Interviewer: The target is an anti-sigma factor antagonist: MKTEFEITDNILIAKLSGEIDHHEAADIRSDIDGTYAAFKKKHIIMDFSGVSFVDSSGIGVIMGRYKKTAENGGITAICGCSEYLRSILYMAGIFTIVKEAKNKEDAVKLVKRLEAAESGEIFQEEKEAE

The starting design is a 73-residue minibinder: MSEEEARRELEEMLERARGSVSPELYREFREEAEKSSPETVSWVVSAFADMEEEGVDDEVILIVLLKMMLNNR

Here is the predicted structure of the unmutated complex.
């Protein structure tokens, strides 16, 4: 499997293809994490427009990237899911934690919007004793 | 895996997670798992293990999988 990468601002966009299963998970993880670290990005968008299926190891790949960005203060989003795949991920509970957009362009807008809201709303919502 | 094996594995995973999650989330998760089909429990075990291997916090794991079980009622 070949993961394709695009960079915009502080966002790494990773386009995945095919079935994401136990055989592919390690390579996908390595490729995304290596590129994320090498380019020092904050956010990850996983473009699923070429993905036909995920199993529990695919859930792990998704959630592992969520953990990586969360540790760095960043956001993970998924985009481009077919109706079938989106239903699988929704039913699996993924979108409780990971953000969803229809396509790559909308995902970039979503991440930028959430980043801006976080910097303003987080300070407004916290009542610090400090 | 058999239903018995899946539920035994889940019990072991939940015991490891017990101290890492809120008591309310733990109880809700166990309640839903008891109601869930063997197929759902098997998926939960597999996904739990895969997320733990990735280093995802147990509380996040339980939140995601609780939603999955609720969606699959």
């Amino acid at each position: 499997m070949k993961t394709e990468f695009e960079i915009t601002d502080n966002i790494l966009i990773a386009k995945l293809s095919g079935e994401i299963d136990h055989h592919e998970a390690a390579d996908i993880r390595s490729d995304i994490d290596g590129t994320y670290a090498a380019f020092k990005k904050k956010h990850i968008i996983m473009d699923f427009s070429g993905v036909s299926f995920v199993d529990s190891s695919g859930i792990g790949v998704i959630m592992g990237r969520y953990k990586k960005t969360a540790e760095n203060g960043g956001i993970t989003a998924i985009c481009g899911c077919s109706e079938y795949l989106r239903s699988i991920l929704y039913m699996a509970g993924i979108f409780t934690i990971v953000k969803e957009a229809k396509n790559k362009e909308d995902a970039v807008k979503l991440v930028k919007r959430l980043e801006a809201a976080e910097s303003g709303e987080i300070f407004q919502e916290e009542k610090e004793a400090e | 895996m058999s239903e018995e094996e899946a539920r035994r594995e889940l019990e072991e995973m939940l015991e490891r997670a017990r101290g890492s999650v809120s008591p309310e989330l733990y109880r809700e998760f166990r309640e839903e798992a008891e109601k869930s089909s063997p197929e759902t429990v098997s998926w939960v075990v597999s996904a739990f293990a895969d997320m733990e291997e990735e280093g995802v916090d147990d509380e996040v794991i339980l939140i995601v999988l609780l939603k999955m079980m609720l969606n699959n009622r």

Where do they meet?

Designer: The binder's third and fourth helices, with the loop between them, cover a largely helical target surface comprising R29, the stretch from D55 to K67, and Y90 to I97. All structures and binding effects here, however plausible, are predictions rather than measurements.

Interviewer: Relative to the starting design, our first incumbent, should A47->G/E54->R raise or lower predicted binding?

Designer: Lower it sharply, the prediction says, leaving no reliable pose. In the binder's third helix, A47 grazes target S56, while E54 forms salt bridges with target R29 and R65. Arginine probably repels those partners, though glycine may also weaken the helix.

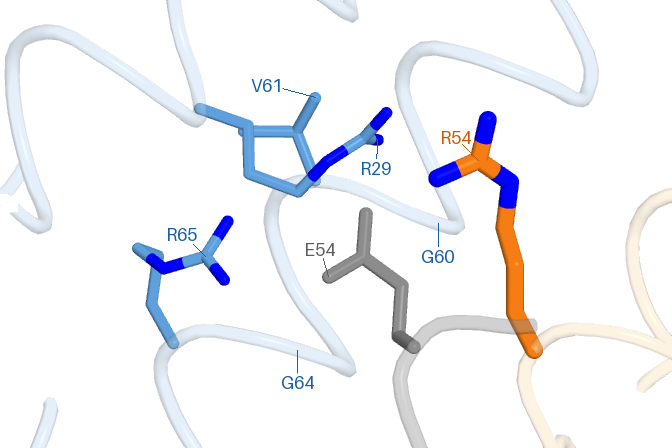
E54->R beside target R29, G60, G64 and R65, with old side chains gray, new ones orange and target residues blue. Here and below, any dashes link polar atoms that lie close in one sampled model; a bond that most other predictions lack is treated as absent in the text.

Interviewer: Characterise the outcome of V64->N/K67->Q.

Designer: Greatly impaired predicted binding, with no dependable placement. In the fourth helix, V64 rests against target M63, G93 and I97, and K67 against G93. Polar asparagine likely suits that greasy patch poorly, but neither edit is isolated.

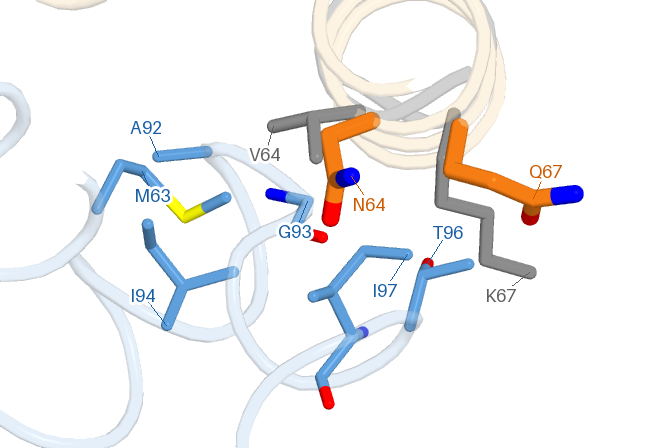
V64->N/K67->Q overlaid on the incumbent's pose, near target M63, G93 and I97.

Interviewer: How does W43->F alter the interaction?

Designer: It is greatly enhanced in the model, and this mutant becomes the incumbent. Both rings lie against target D55 and S56 from the third helix, so the contacts don't explain the gain. Perhaps the smaller ring fits more easily.

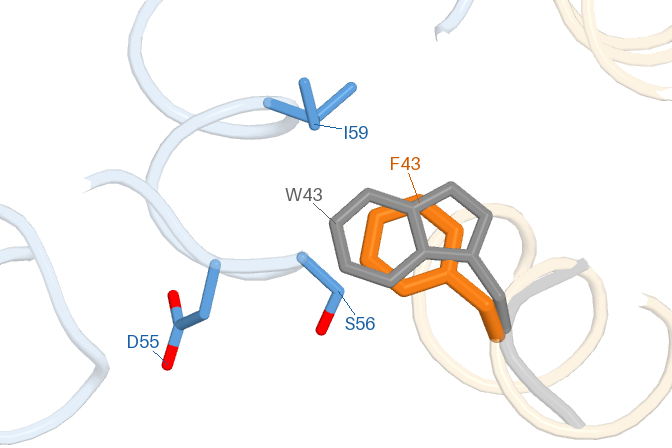
W43->F with target D55, S56 and I59.

Interviewer: Does V64->L/M68->Y undermine what the incumbent does well?

Designer: Yes, severely, by prediction. L64 touches target M63, I94 and I97, and Y68 adds target M91 to methionine's contact with A92. Other contacts appear, but binder V60 loses target I97, binder K67 loses G93, and binder D57 loses its salt bridge to target K67. The added bulk may displace the fourth helix.

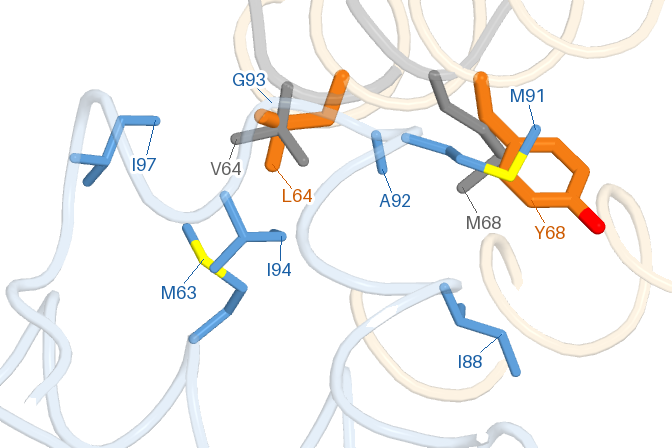
V64->L/M68->Y among target M63, M91, A92, I94 and I97.

Interviewer: Would F43->M/N71->R be expected to raise or lower binding?

Designer: Lower it greatly, most likely; no convincing complex emerges from the prediction. The mutant gives up the ring at 43 and the fourth-helix asparagine that hydrogen-bonds to target Y90's backbone and touches M91. Either loss could be responsible.

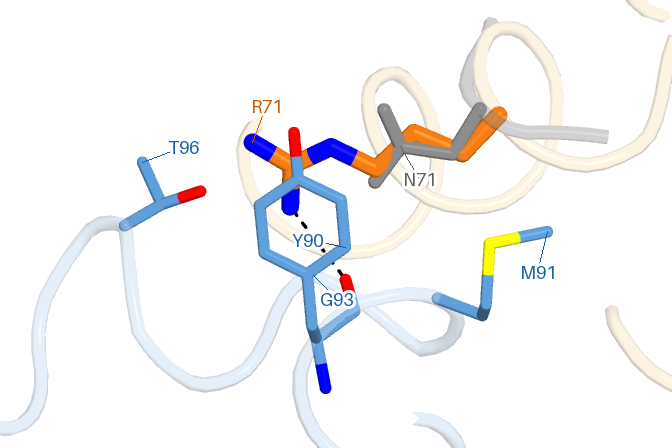
N71->R near target Y90 and M91.

Interviewer: What is the outcome of K67->H in the binder?

Designer: Impaired computed binding. Lysine lies against target G93, whereas histidine touches T96 instead. A long, flexible chain seems to suit this spot better than a ring.

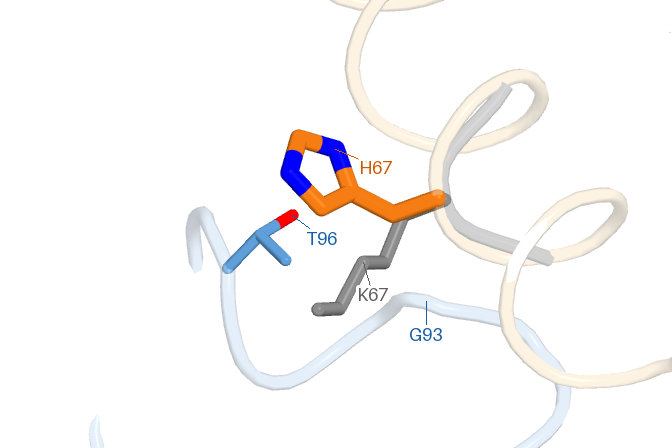
K67->H with target G93 and T96.

Interviewer: What does E54->L/M68->I do to the interaction?

Designer: It is strongly diminished in the prediction, and the pose becomes uncertain. Leucine cannot form salt bridges with target R29 and R65, a plausible cause, although branched isoleucine may also sit poorly at target A92.

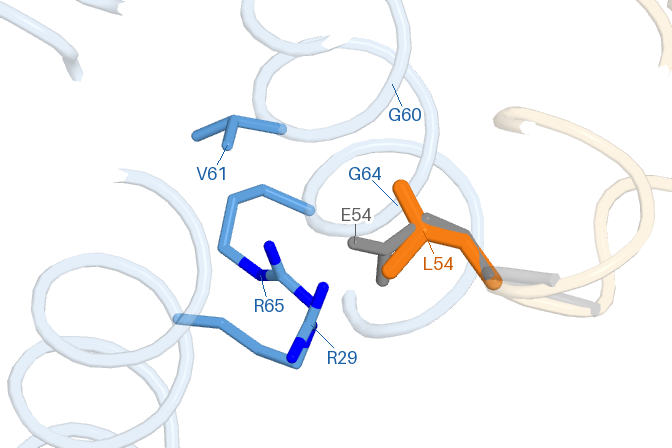
E54->L overlaid on the incumbent's pose, near target R29 and R65.

Interviewer: Does D50->E undermine the incumbent?

Designer: No, it is predicted to build on it, and is carried forward. In the third helix, aspartate hydrogen-bonds to target S56 and the backbone of S57. Glutamate still touches both serines and hydrogen-bonds to S57, perhaps more comfortably with its extra reach.

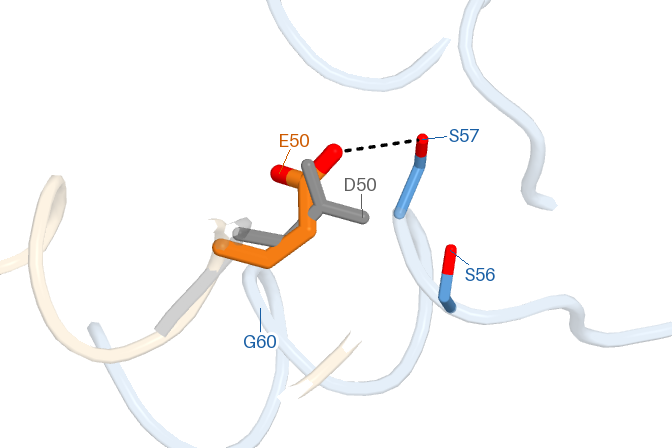
D50->E with target S56, S57 and G60.

Interviewer: Should A33->E/A47->V raise or lower predicted binding?

Designer: Raise it, according to the model, and both edits join the incumbent. Position 33, in the second helix, makes no lasting target contact either way. V47 settles against target S56 and I59, which alanine only brushes. Binder F43 gains I59 as M51 loses it, and E50 gains a salt bridge to target R29. Valine filling a gap is a plausible explanation, but it isn't isolated.

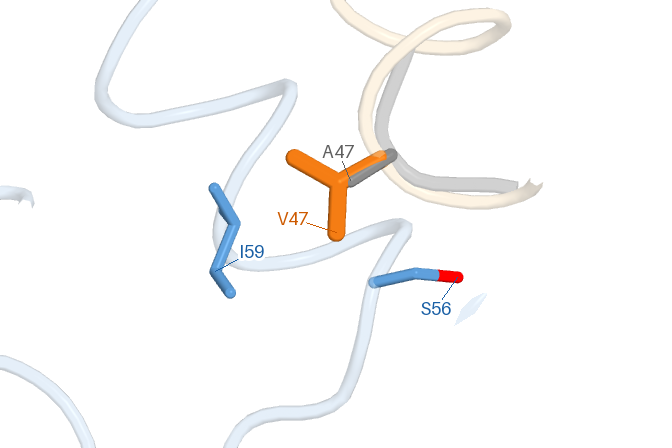
A47->V with target S56 and I59.

Interviewer: Characterise the outcome of E50->D/V60->S.

Designer: Greatly impaired binding, as modelled. D50 hydrogen-bonds to the target serines but loses the R29 salt bridge. In the fourth helix, serine scarcely reaches target Y66 and I97, where valine sits closely. Both shorter side chains may contribute.

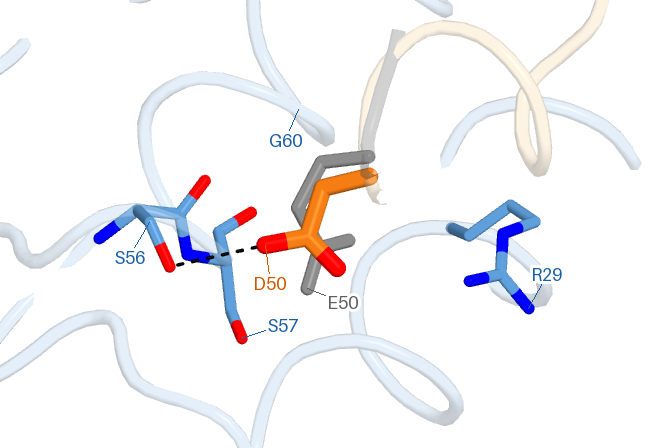
E50->D with target R29, S56 and S57.

Interviewer: How does V56->A alter the interaction?

Designer: It is greatly diminished, with no trustworthy pose predicted. From the binder's loop, V56 leans on target M63. Alanine presumably offers too little hydrophobic surface.

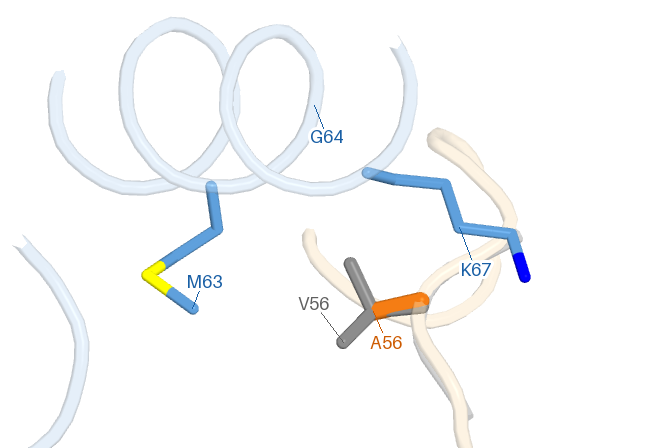
V56->A overlaid on the incumbent's pose, near target M63, G64 and K67.

Interviewer: Does V60->L undermine the incumbent?

Designer: Yes, heavily, in the prediction. Leucine keeps target Y66 and I97 and adds M63, so lost contacts aren't the explanation. The space may simply fit valine's compact shape better.

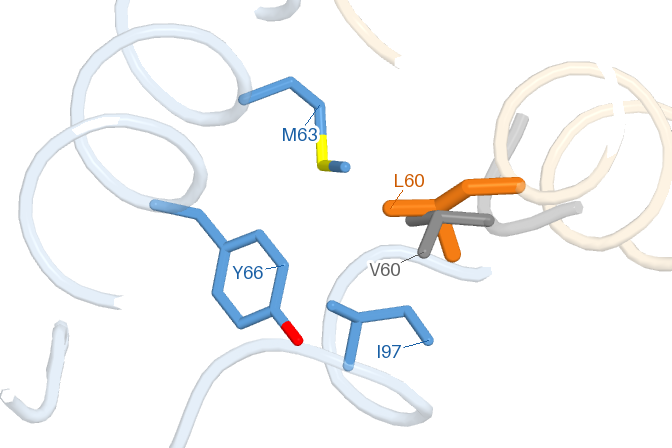
V60->L with target M63, Y66 and I97.

Interviewer: Would V60->M/V64->T be expected to raise or lower binding?

Designer: Lower it greatly, the prediction suggests. M60 retains target Y66 and I97, but T64 only skims its neighbours, whereas valine sits firmly against target G93 and I97. Binder D57's salt bridge also disappears. Extra length at 60 or polarity at 64 could be responsible.

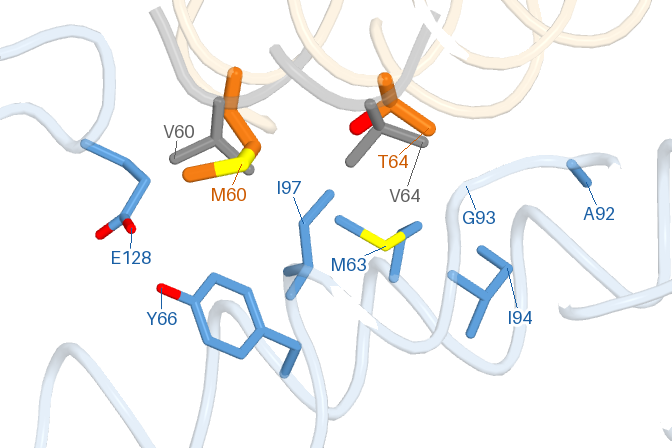
V60->M/V64->T among target M63, Y66, G93 and I97.

Interviewer: What is the outcome of V56->T?

Designer: Severely impaired predicted binding, without a settled pose. Threonine keeps valine's shape but swaps a methyl for a hydroxyl. Together with the alanine mutant, this suggests target M63 needs a partner both large enough and nonpolar.

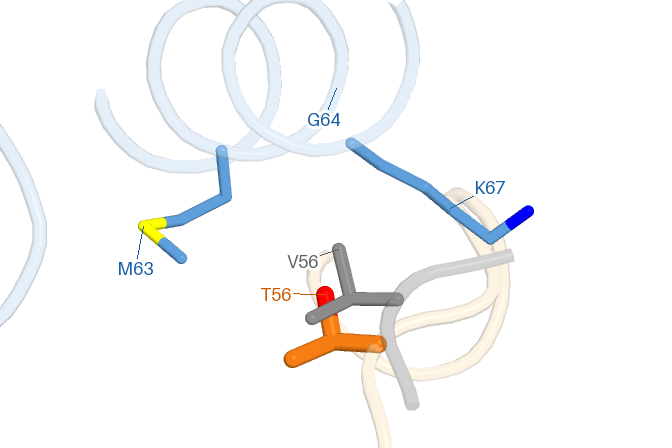
V56->T overlaid on the incumbent's pose, near target M63, G64 and K67.

Interviewer: What does M68->P do to the interaction?

Designer: It is greatly diminished in the model. Proline still touches target A92, but probably distorts the fourth helix. Despite new contacts elsewhere, binder N71 loses its hydrogen bond to target Y90, E50 its bridge to R29, and F43 its contact with S56.

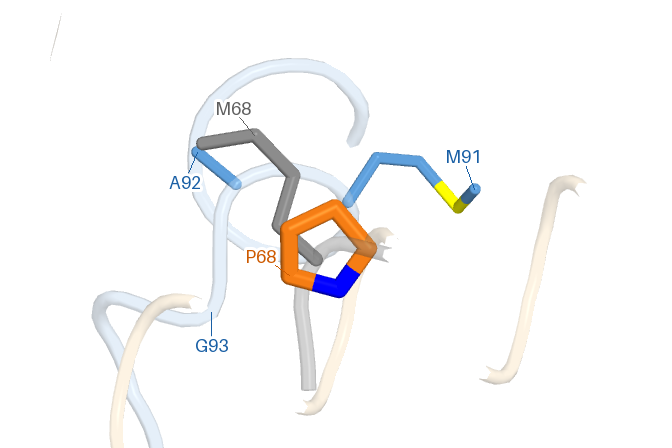
M68->P with target M91, A92 and G93.

Interviewer: Does E50->D/L66->A undermine the incumbent?

Designer: Yes, it is expected to. Aspartate again loses the bridge to target R29, consistent with the earlier preference for glutamate. Fourth-helix position 66 has no lasting target contact either way, though alanine might loosen the binder's own packing.

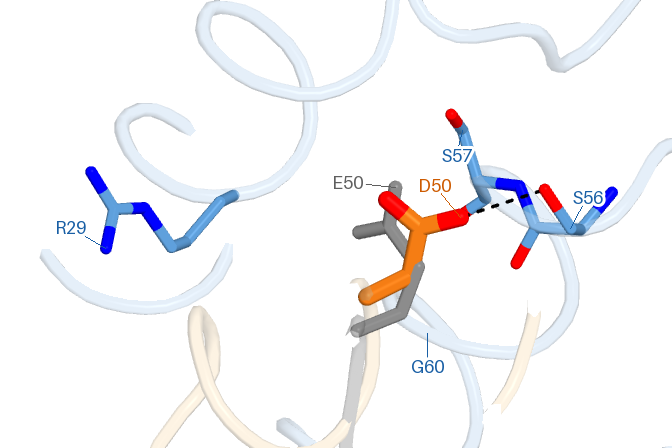
E50->D beside target R29, S56, S57 and G60.

Interviewer: Should D57->E raise or lower predicted binding?

Designer: Neither; computed binding stays about the same, and the incumbent stands. Either acid in this loop position forms a salt bridge with target K67. Glutamate also lies against that lysine, without evident benefit.

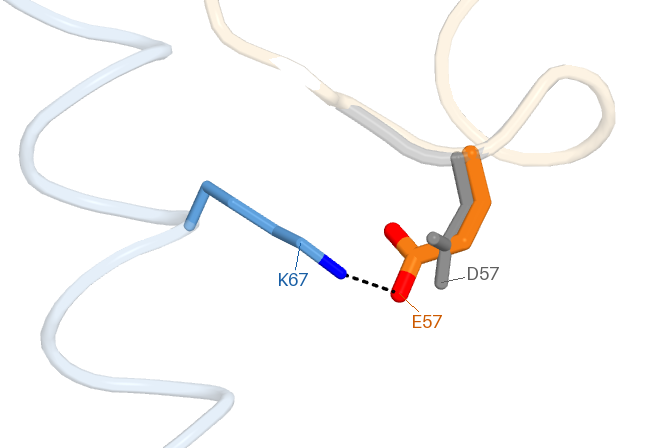
D57->E with target K67.

Interviewer: Characterise the outcome of M68->I/L70->E.

Designer: Greatly impaired computed binding. I68 still touches target A92, and position 70 stays off the target. However, binder V60 loses target Y66, V64 loses G93, and the hydrogen bond to target M91's backbone passes from N72 to N71. Branching at 68 or charge at 70 may unsettle the fourth helix.

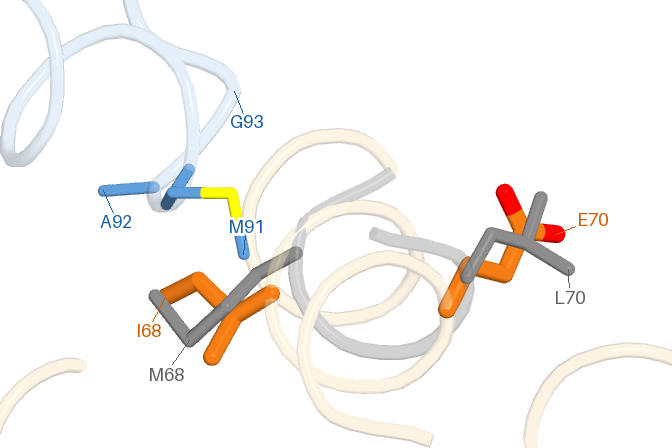
M68->I/L70->E with target M91, A92 and G93.

Interviewer: Which design comes out best?

Designer: The one carrying A33->E/W43->F/A47->V/D50->E, with a confidently modelled interface and far better predicted binding than the start: MSEEEARRELEEMLERARGSVSPELYREFREEEEKSSPETVSFVVSVFAEMEEEGVDDEVILIVLLKMMLNNR

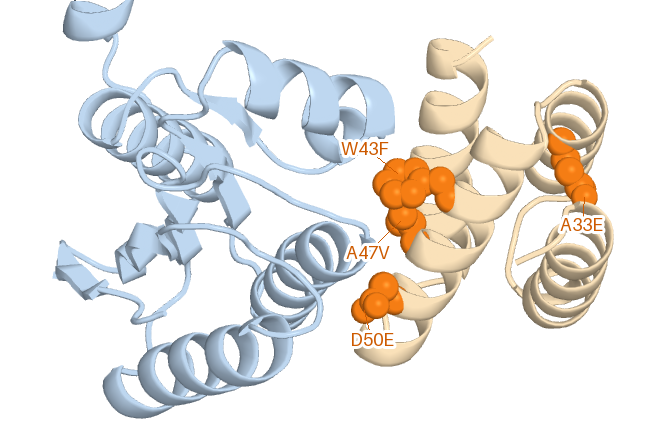
The final complex, target pale blue and binder pale orange, with side chains that differ from the start as orange spheres.

Interviewer: What does this target want from a binder?

Designer: The predictions favor a closely fitted hydrophobic centre with acids alongside. Binder F43, and probably V47, suit target S56 and I59. Binder M51 and V56 cover target M63, while V60 and V64 meet target Y66, G93 and I97. Glutamates at binder 50 and 54 pair with the target's arginines, and either acid at 57 serves for target K67. Further along, binder K67 and M68 rest on target G93 and A92, and N71 and N72 hydrogen-bond to the target backbone.

The predictions disfavor shrinking V56 or making it polar, lengthening V60, histidine at 67 and proline at 68. With less certainty, because those edits come in pairs, they also argue against removing the acid at 54, polarity at 60, and polarity or extra bulk at 64.